Mutations in an antibody Fv modelled against a DUF4898 domain-containing protein

The target is a DUF4898 domain-containing protein from Sulfurisphaera.

Target sequence: MVNVESIESSITELLKLYDCKDCHIVNFILIKDIYRFFKFVFDNESTKFIVILPSSNRELEKIIKDIGKNKVRVFYSIDLKENSFIICFCNK

Starting Fv, numbered sequentially along each chain: VH: QVQLQQSGAELVRPGTSVKMSCKAAGYTFTEYEIGWIKQRPGHGLEWIGDIDTDDDKTNYNEKFKVKATLTADTSSVTAYMQLSSLTSEDSAIYYCTRFQVGYFQYWGQGTLVTVSA VL: DIVMTQSPSSLAMSVGQKVTLSCKSSQSLVSSNFSGNYLAWYQQKPGQSPKMLVYFASRRVSGVPDRFIGSGSGTDFTLTISSVQAEDLADYFCQQGAQKPITFGAGTKLELK

Predicted structure:
């Protein structure tokens, strides 16, 4: 079982660094669903965000950053499924 | 500000059809879905279905699949619901909502439908 | 279909009291598209449309007073009003967004003494 503890450790450090409270694992099927998800969240929140994308799927970063601009930081993990991401709500 | 303006109350006879409208303003119509919700005393809130205004793809609650038809017109920025073969069970308030990722963030004021002999 | 069960069906409270509303789902609210607790709370005042208060079980919608506190996970969820105000007289509904058909609880009617 490769990198389970490294994901948790890396996430914990990011949570501390950016003062994050809530993290959710989100699965998706369609790119349109991703766009609408981030539009919904960014429209409803004044906080900053961390998004962790799968290392095997690099295509989503531009979409997320275009919507979130300076509110979102993107990181990658080799242990995430290709069709999933993690979003965290942060103070910094 | 986001607004969903619904058409006025309808008094209709059993066996007929009614078509109500939901005009959107204050946001990009094709970026969000429109959901439809039925409310009757004693029956709570029931999801009828939703329509993706970008490609007109619909999802229906099986209970309403024959009863309701959802459409949208991007040129008039309006979503529609038609109810067919009306019975007294269709008497209710019907809401349109801006639907996104399983949530109903903005709601119209509702259209009251009364089916009366 | 996911059945949403709310309790109590009605509740009478005095201004300033703490209120806890329960919502239980027949299945976990983790969906194939989302792994979060896909639960929302709505307030409906008499003669008005529902208004969303909380999404993701615990995230307060912008502009909603901080006395409204959503919590819970899996199948057990609560909405707490830490100090009830006169304007909180309403029906409160939970709603799952984890899978279609989208379903609501039957609601809790909050009345003031």

All structures and binding changes described here come from computational prediction, not laboratory measurement.

The first mutant combines VL Phe56→Leu and VL Ser62→Arg. In CDR-L2, Phe56 rests against target His24, Phe37 and Phe89, while Ser62 only grazes target Asn44. Predicted affinity increases, and the mutant becomes the parent sequence. Leu56 gives up Phe89, but Arg62 lies along Asn44 and hydrogen-bonds to it and to the target's Asp43 backbone. The longer side chain's reach may explain the gain, although neither mutation is tested alone.

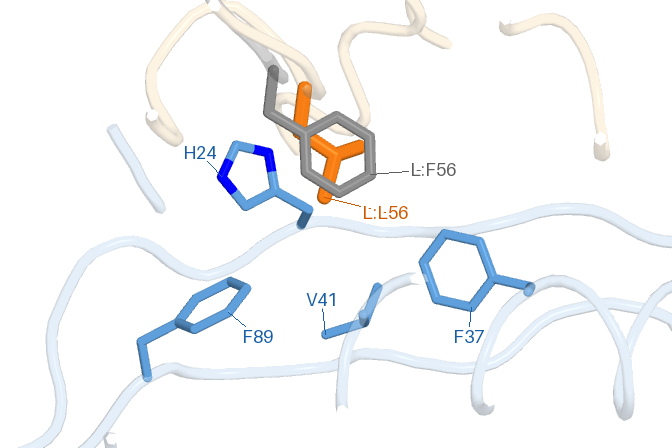
VL Phe56→Leu near target His24, Phe37 and Phe89, with the old side chain gray, the new one orange and the target blue. The close-ups each come from a single predicted structure, whose polar contacts are dashed; the text counts only contacts that most of the models share.

VH Asp52→Gly is paired with VL Leu56→Met. Asp52, in CDR-H2, forms salt bridges with target Lys32 and Arg36, and Leu56 touches target His24 and Phe37. The pair is predicted to impair binding and is dropped. Met56 keeps leucine's partners, whereas Gly52 makes no stable contact. The missing carboxylate is the likelier cause, even though VH Asp54 now pairs with Arg36.

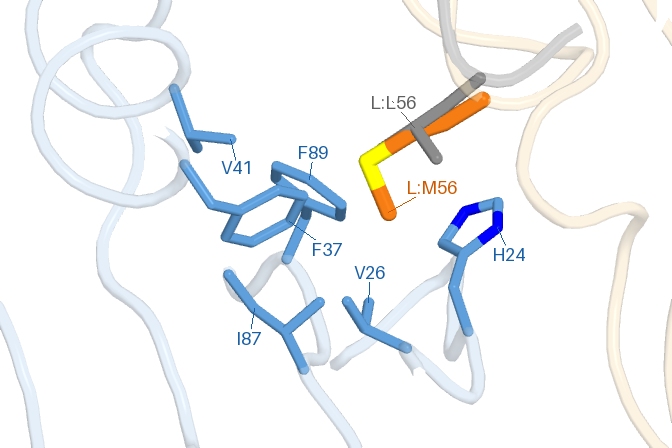
VL Leu56→Met near target His24, Val26 and Phe37.

VH Gln100→Leu and VL Ser58→Tyr come next. Gln100, in CDR-H3, contacts target Arg36 and Phe40 and hydrogen-bonds to the Arg36 backbone; Ser58 hydrogen-bonds to target Asp22. Predicted affinity is lower, so the parent sequence stays. Leu100 keeps the packing without the hydrogen bond, and Tyr58 leans on Asp22 while bonding to target His24 instead. Either loss of polar pairing could contribute.

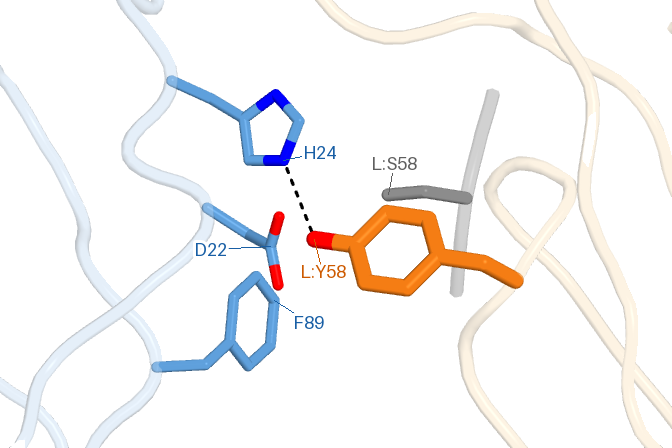
VL Ser58→Tyr near target Asp22, His24 and Phe89.

Another mutant carries VL Phe34→Gln and VL Ser58→Asn. Phe34, in CDR-L1, lies against target Ile7, Ile25 and Ile86, and Ser58 bonds to Asp22. This mutant is predicted to bind better and becomes the parent sequence. Gln34 contacts target Lys81, the VL Gly36 backbone bonds to that of target Ile25, and Asn58 bonds to both Asp22 and His24. A compact amide plausibly suits these polar strand residues, though the CDR-L1 changes may also help.

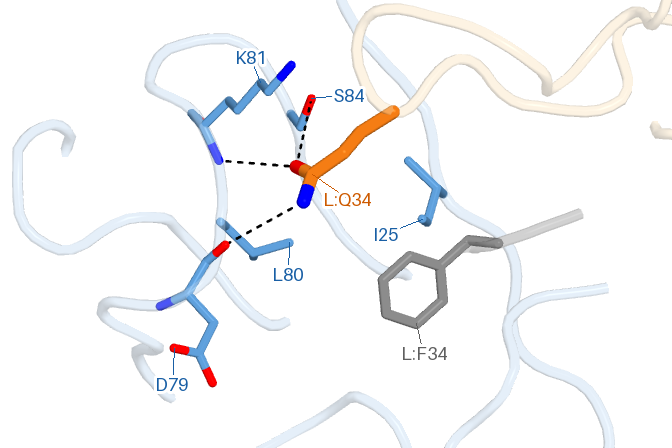
VL Phe34→Gln near target Ile25 and Lys81, with the old binder superimposed on the new pose.

VL Leu56→Asn, Asn58→Ser and Arg59→Lys alter CDR-L2 together. Leu56 touches target His24 and Phe37, Asn58 bonds to Asp22 and His24, and Arg59 bridges target Asp22 and Glu45 while resting on Phe89. Predicted affinity decreases sharply, and the mutant is discarded. No reliable complex is modelled, so contacts cannot explain the drop. A polar residue beside Phe37 and the loss of arginine's broad guanidinium group are both candidates.

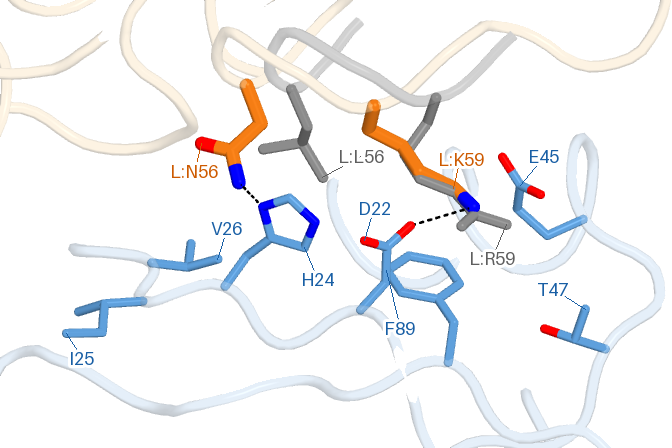
VL Arg59→Lys and Leu56→Asn near target Asp22, His24, Glu45 and Phe89.

VH Asp52→Glu is combined with VL Asn37→Thr and VL Leu56→Met. Asp52 pairs with target Lys32 and Arg36, Asn37 brushes target Met1 and Ile25, and Leu56 meets His24 and Phe37. Predicted affinity is essentially unchanged, and the parent sequence is kept. Glu52 and Met56 preserve their contacts, and Thr37 remains peripheral. Since Met56 also accompanied Gly52, the comparison suggests that negative charge at VH 52 matters more than length.

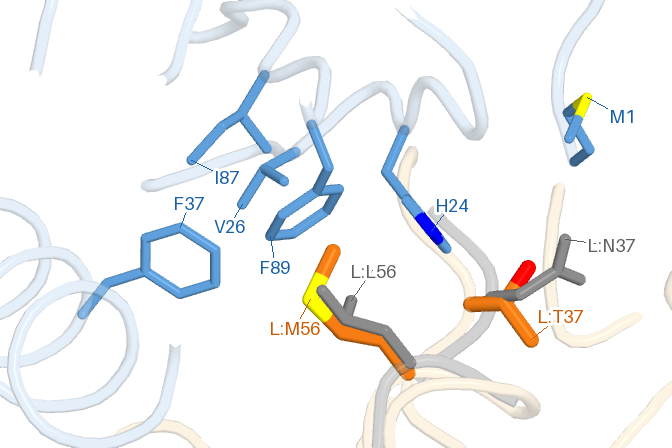
VL Leu56→Met and Asn37→Thr near target Met1, His24 and Phe37.

VH Gln100→Leu returns with VL Tyr55→Trp. Gln100 touches target Arg36 and Phe40 and bonds to the Arg36 backbone. Tyr55, a framework residue, contacts target Phe40 and hydrogen-bonds to Glu45. The combination is predicted to be damaging and is set aside. Trp55 keeps that bond and also reaches target Phe37 and Val41, but VL Arg62 stops packing against Asn44. Leu100 is common to this and the earlier weakened mutant, making it a suspect, though an unproven one.

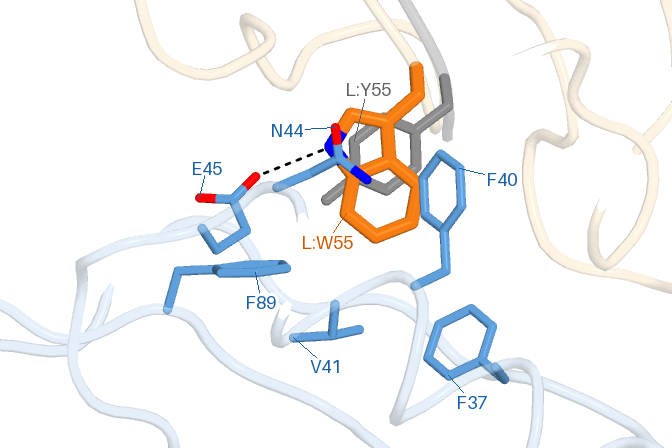
VL Tyr55→Trp near target Phe37, Phe40, Val41 and Glu45.

VH Tyr103→Trp changes a CDR-H3 residue with no stable target contact in the parent sequence. The mutation is predicted to be advantageous and is carried forward. Trp103 packs against target Phe37 and Phe40, and VL Tyr38 also gains contact with Phe37. The larger indole probably fills space beside this aromatic helix face that tyrosine leaves open.

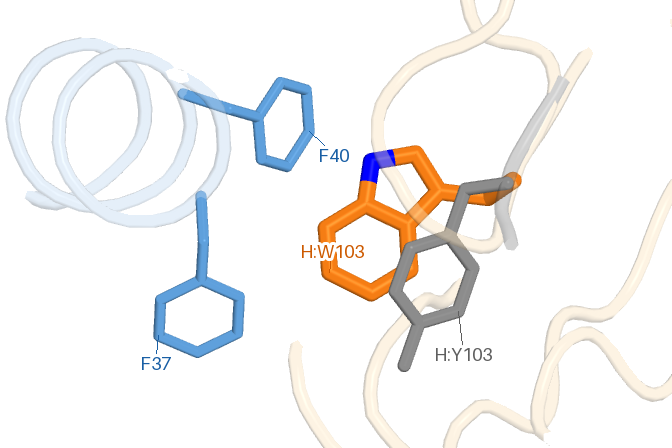
VH Tyr103→Trp near target Phe37 and Phe40.

VL Ser35→Asp affects a CDR-L1 residue that only skims target Asn27. It is predicted to be tolerated, without benefit, and is not kept. Asp35 lies loosely along target residues Ile25 to Asn27, apparently finding no partner for its charge.

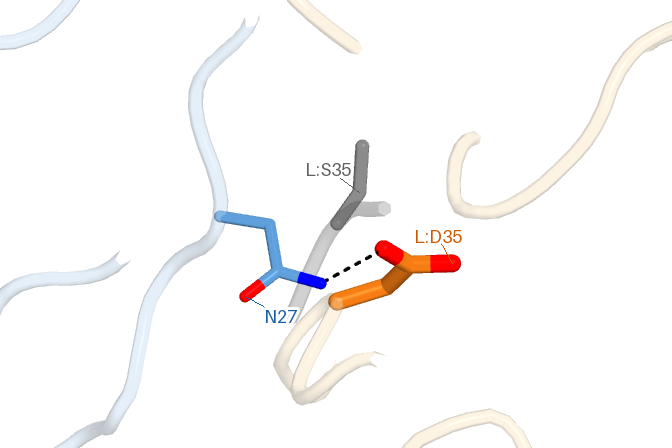
VL Ser35→Asp near target Asn27.

VL Tyr55→Phe replaces a residue that now touches target Phe40, Val41 and Asn44 and hydrogen-bonds to Asn44 and Glu45. Predicted affinity decreases, and tyrosine stays. Phe55 still packs against Phe40 and Asn44 but forms no hydrogen bonds. This single mutation points to the hydroxyl as useful where the aromatic patch meets polar residues.

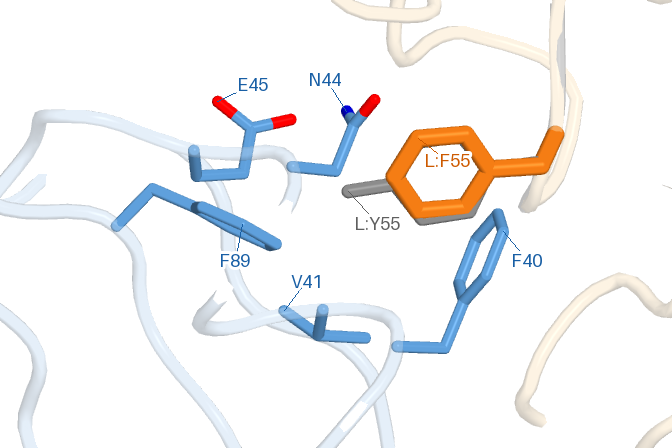
VL Tyr55→Phe near target Phe40, Asn44 and Glu45.

VH Glu31→Arg is tested with VL Asn58→Tyr. Glu31, in CDR-H1, bonds through its backbone to target Arg36, and Asn58 bonds to Asp22 and His24. The mutant is predicted to bind much worse and is rejected. Arg31 keeps the backbone bond and touches target Tyr35, Tyr58 packs without hydrogen bonding, and VH Asp55 loses its salt bridge to target Lys32. Added positive charge near a basic helix and the lost bonds at VL 58 may both contribute.

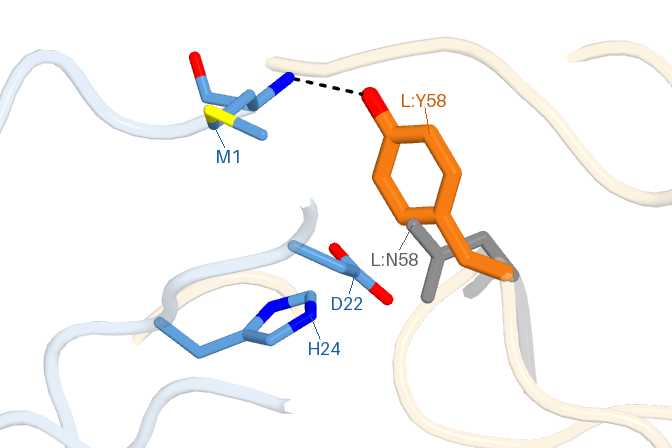
VL Asn58→Tyr near target Asp22 and His24.

VH Asp52→Trp, VH Trp103→Phe and VL Arg59→Phe are made together. Asp52 pairs with target Lys32 and Arg36, Trp103 covers Phe37 and Phe40, and Arg59 engages Asp22, Glu45 and Phe89. Predicted affinity is far lower, and the parent sequence stands. The complex cannot be placed with confidence. Removing complementary charges from both chains is a plausible cause, but the individual effects are unresolved.

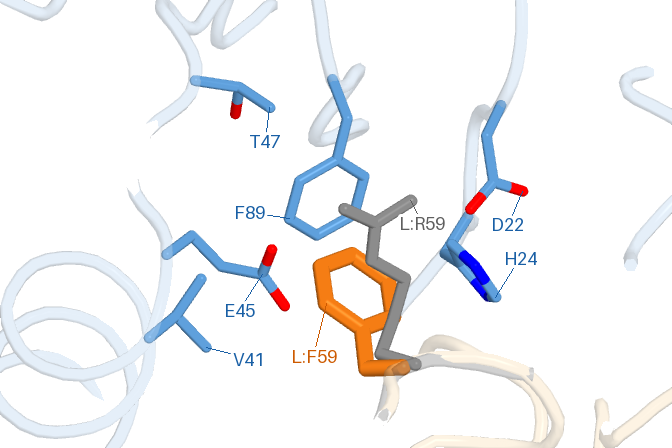
VL Arg59→Phe near target Asp22, Glu45 and Phe89, with the mutant superimposed on the earlier pose.

The next mutant has VL Tyr38→Phe, Ala57→Gly and Asn58→Gln. Tyr38 rests on target Val26 and Phe37, Ala57 has no stable contact, and Asn58 bonds to Asp22 and His24. Predicted affinity barely moves, and the mutations are not retained. Phe38 keeps the same packing, suggesting that the ring is what matters there. Gly57 stays clear of the target, and Gln58 bonds to Asp22 but not His24.

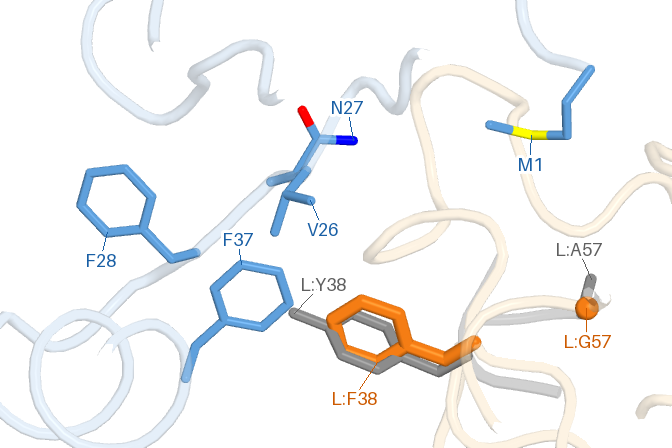
VL Tyr38→Phe and Ala57→Gly near target Val26, Asn27 and Phe37.

VL Leu56→Asp replaces a side chain lying against target Phe37. It is predicted to impair binding severely and is discarded. No trustworthy pose emerges, but burying a carboxylate against an aromatic ring is probably costly. Phenylalanine, leucine and methionine, all nonpolar, each support a modelled complex here.

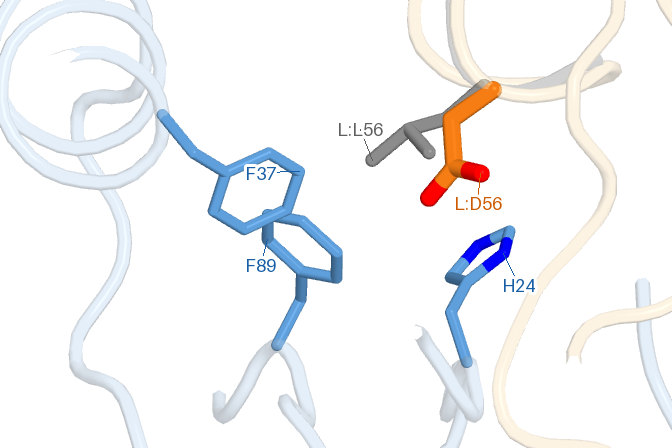
VL Leu56→Asp near target His24, Phe37 and Phe89, with the mutant superimposed on the earlier pose.

VL Asn37→Arg accompanies VL Tyr55→Ala. Asn37 grazes target Met1, while Tyr55 contacts Phe40 and Val41 and bonds to Asn44 and Glu45. Predicted affinity is lower, leaving the parent sequence in place. Arg37 reaches target His24, but Ala55 retains only Phe40. As with Phe55, the missing hydrogen bonds are a likely factor, here compounded by reduced packing.

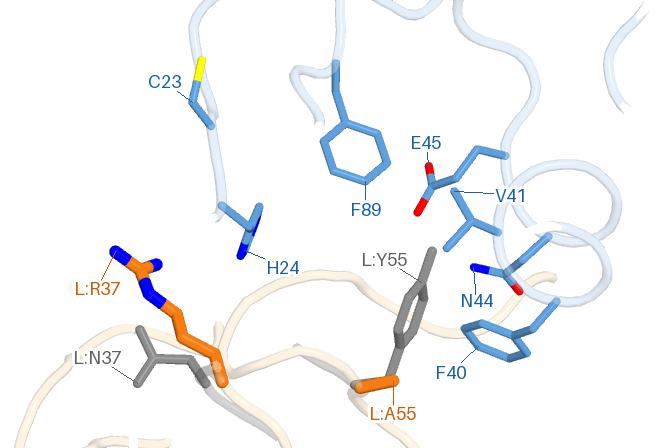
VL Tyr55→Ala and Asn37→Arg near target His24, Phe40, Asn44 and Glu45.

VH Glu31→Asp is combined with VL Gln34→Tyr and VL Tyr38→Phe. The Glu31 backbone bonds to target Arg36, Gln34 now only brushes target Asn27 and Ile29, and Tyr38 lies on Val26 and Phe37. The set is predicted to improve binding and becomes the parent sequence. Asp31 and Phe38 keep their contacts, and the Tyr34 backbone bonds to Asn27. Better seating of CDR-L1 may be responsible, but no mutation is isolated. VH Gln100 loses its bond to the Arg36 backbone, which therefore seems dispensable.

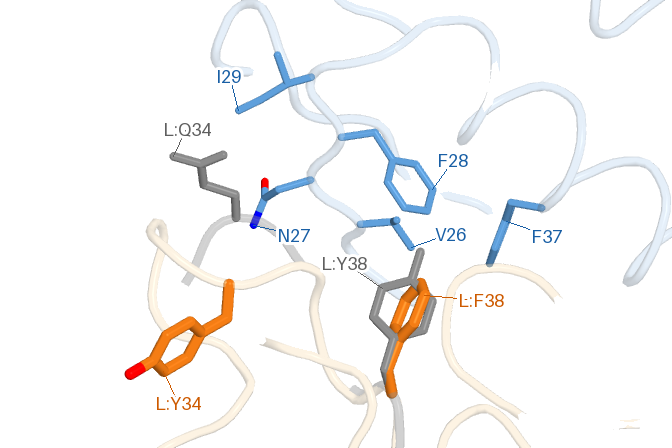
VL Tyr38→Phe and Gln34→Tyr near target Val26, Asn27, Ile29 and Phe37.

VH Tyr32→Phe is paired with VL Ser32→Asn. Tyr32 contacts target Lys39, and Ser32 sits loosely by target Asn27 and Lys81. Predicted affinity stays about the same, and the pair is not adopted. Phe32 also touches target Arg36 and Asn32 bonds to Lys81, but these probably exposed contacts appear to add little.

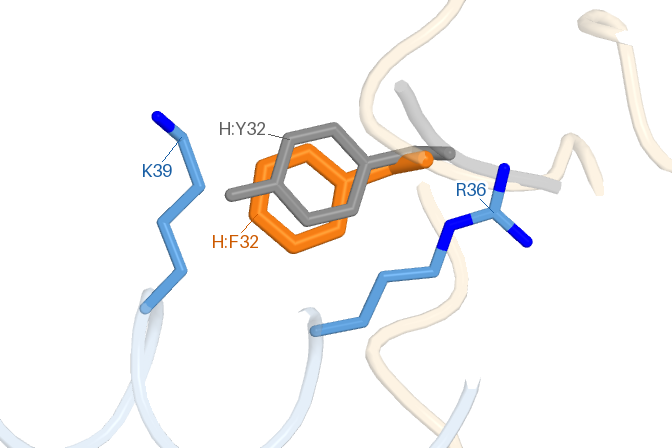
VH Tyr32→Phe near target Arg36 and Lys39.

The best design carries VH Glu31→Asp and Tyr103→Trp, with VL Phe34→Tyr, Tyr38→Phe, Phe56→Leu, Ser58→Asn and Ser62→Arg. Its interface is modelled confidently, and its predicted affinity is far higher than that of the starting Fv.

Final Fv: VH: QVQLQQSGAELVRPGTSVKMSCKAAGYTFTDYEIGWIKQRPGHGLEWIGDIDTDDDKTNYNEKFKVKATLTADTSSVTAYMQLSSLTSEDSAIYYCTRFQVGWFQYWGQGTLVTVSA VL: DIVMTQSPSSLAMSVGQKVTLSCKSSQSLVSSNYSGNFLAWYQQKPGQSPKMLVYLANRRVRGVPDRFIGSGSGTDFTLTISSVQAEDLADYFCQQGAQKPITFGAGTKLELK

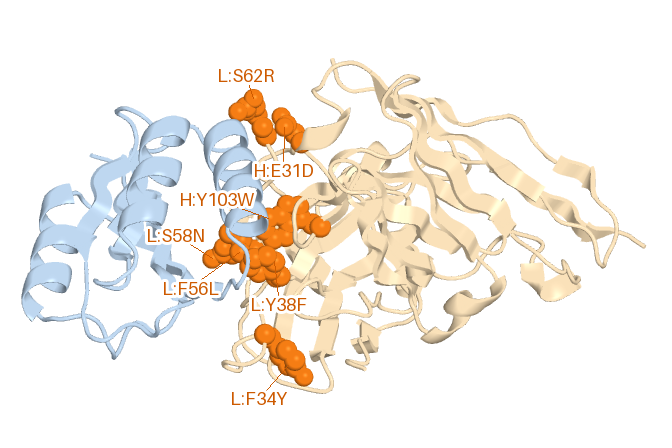
The final complex, with the target pale blue, the Fv pale orange and side chains that differ from the start as orange spheres.

The predictions favor nonpolar cover over target Phe37 and Phe40, supplied by a large aromatic at VH 103, leucine or methionine at VL 56, and rings at VL 38 and 55. Around this patch they favor matched polar groups: an acid at VH 52 for target Lys32 and Arg36, the VL Tyr55 hydroxyl for Asn44 and Glu45, and an amide at VL 58 for Asp22 and His24. On evidence from combined mutations, they also favor arginine at VL 59 for Asp22 and Glu45, and at VL 62 beside Asn44.

The clearest changes to avoid are a negative charge at VL 56 and loss of the VL 55 hydroxyl. Mutants with a nonacidic residue at VH 52, arginine at VH 31, leucine at VH 100 or tyrosine at VL 58 are also predicted to bind worse, although each carries other mutations.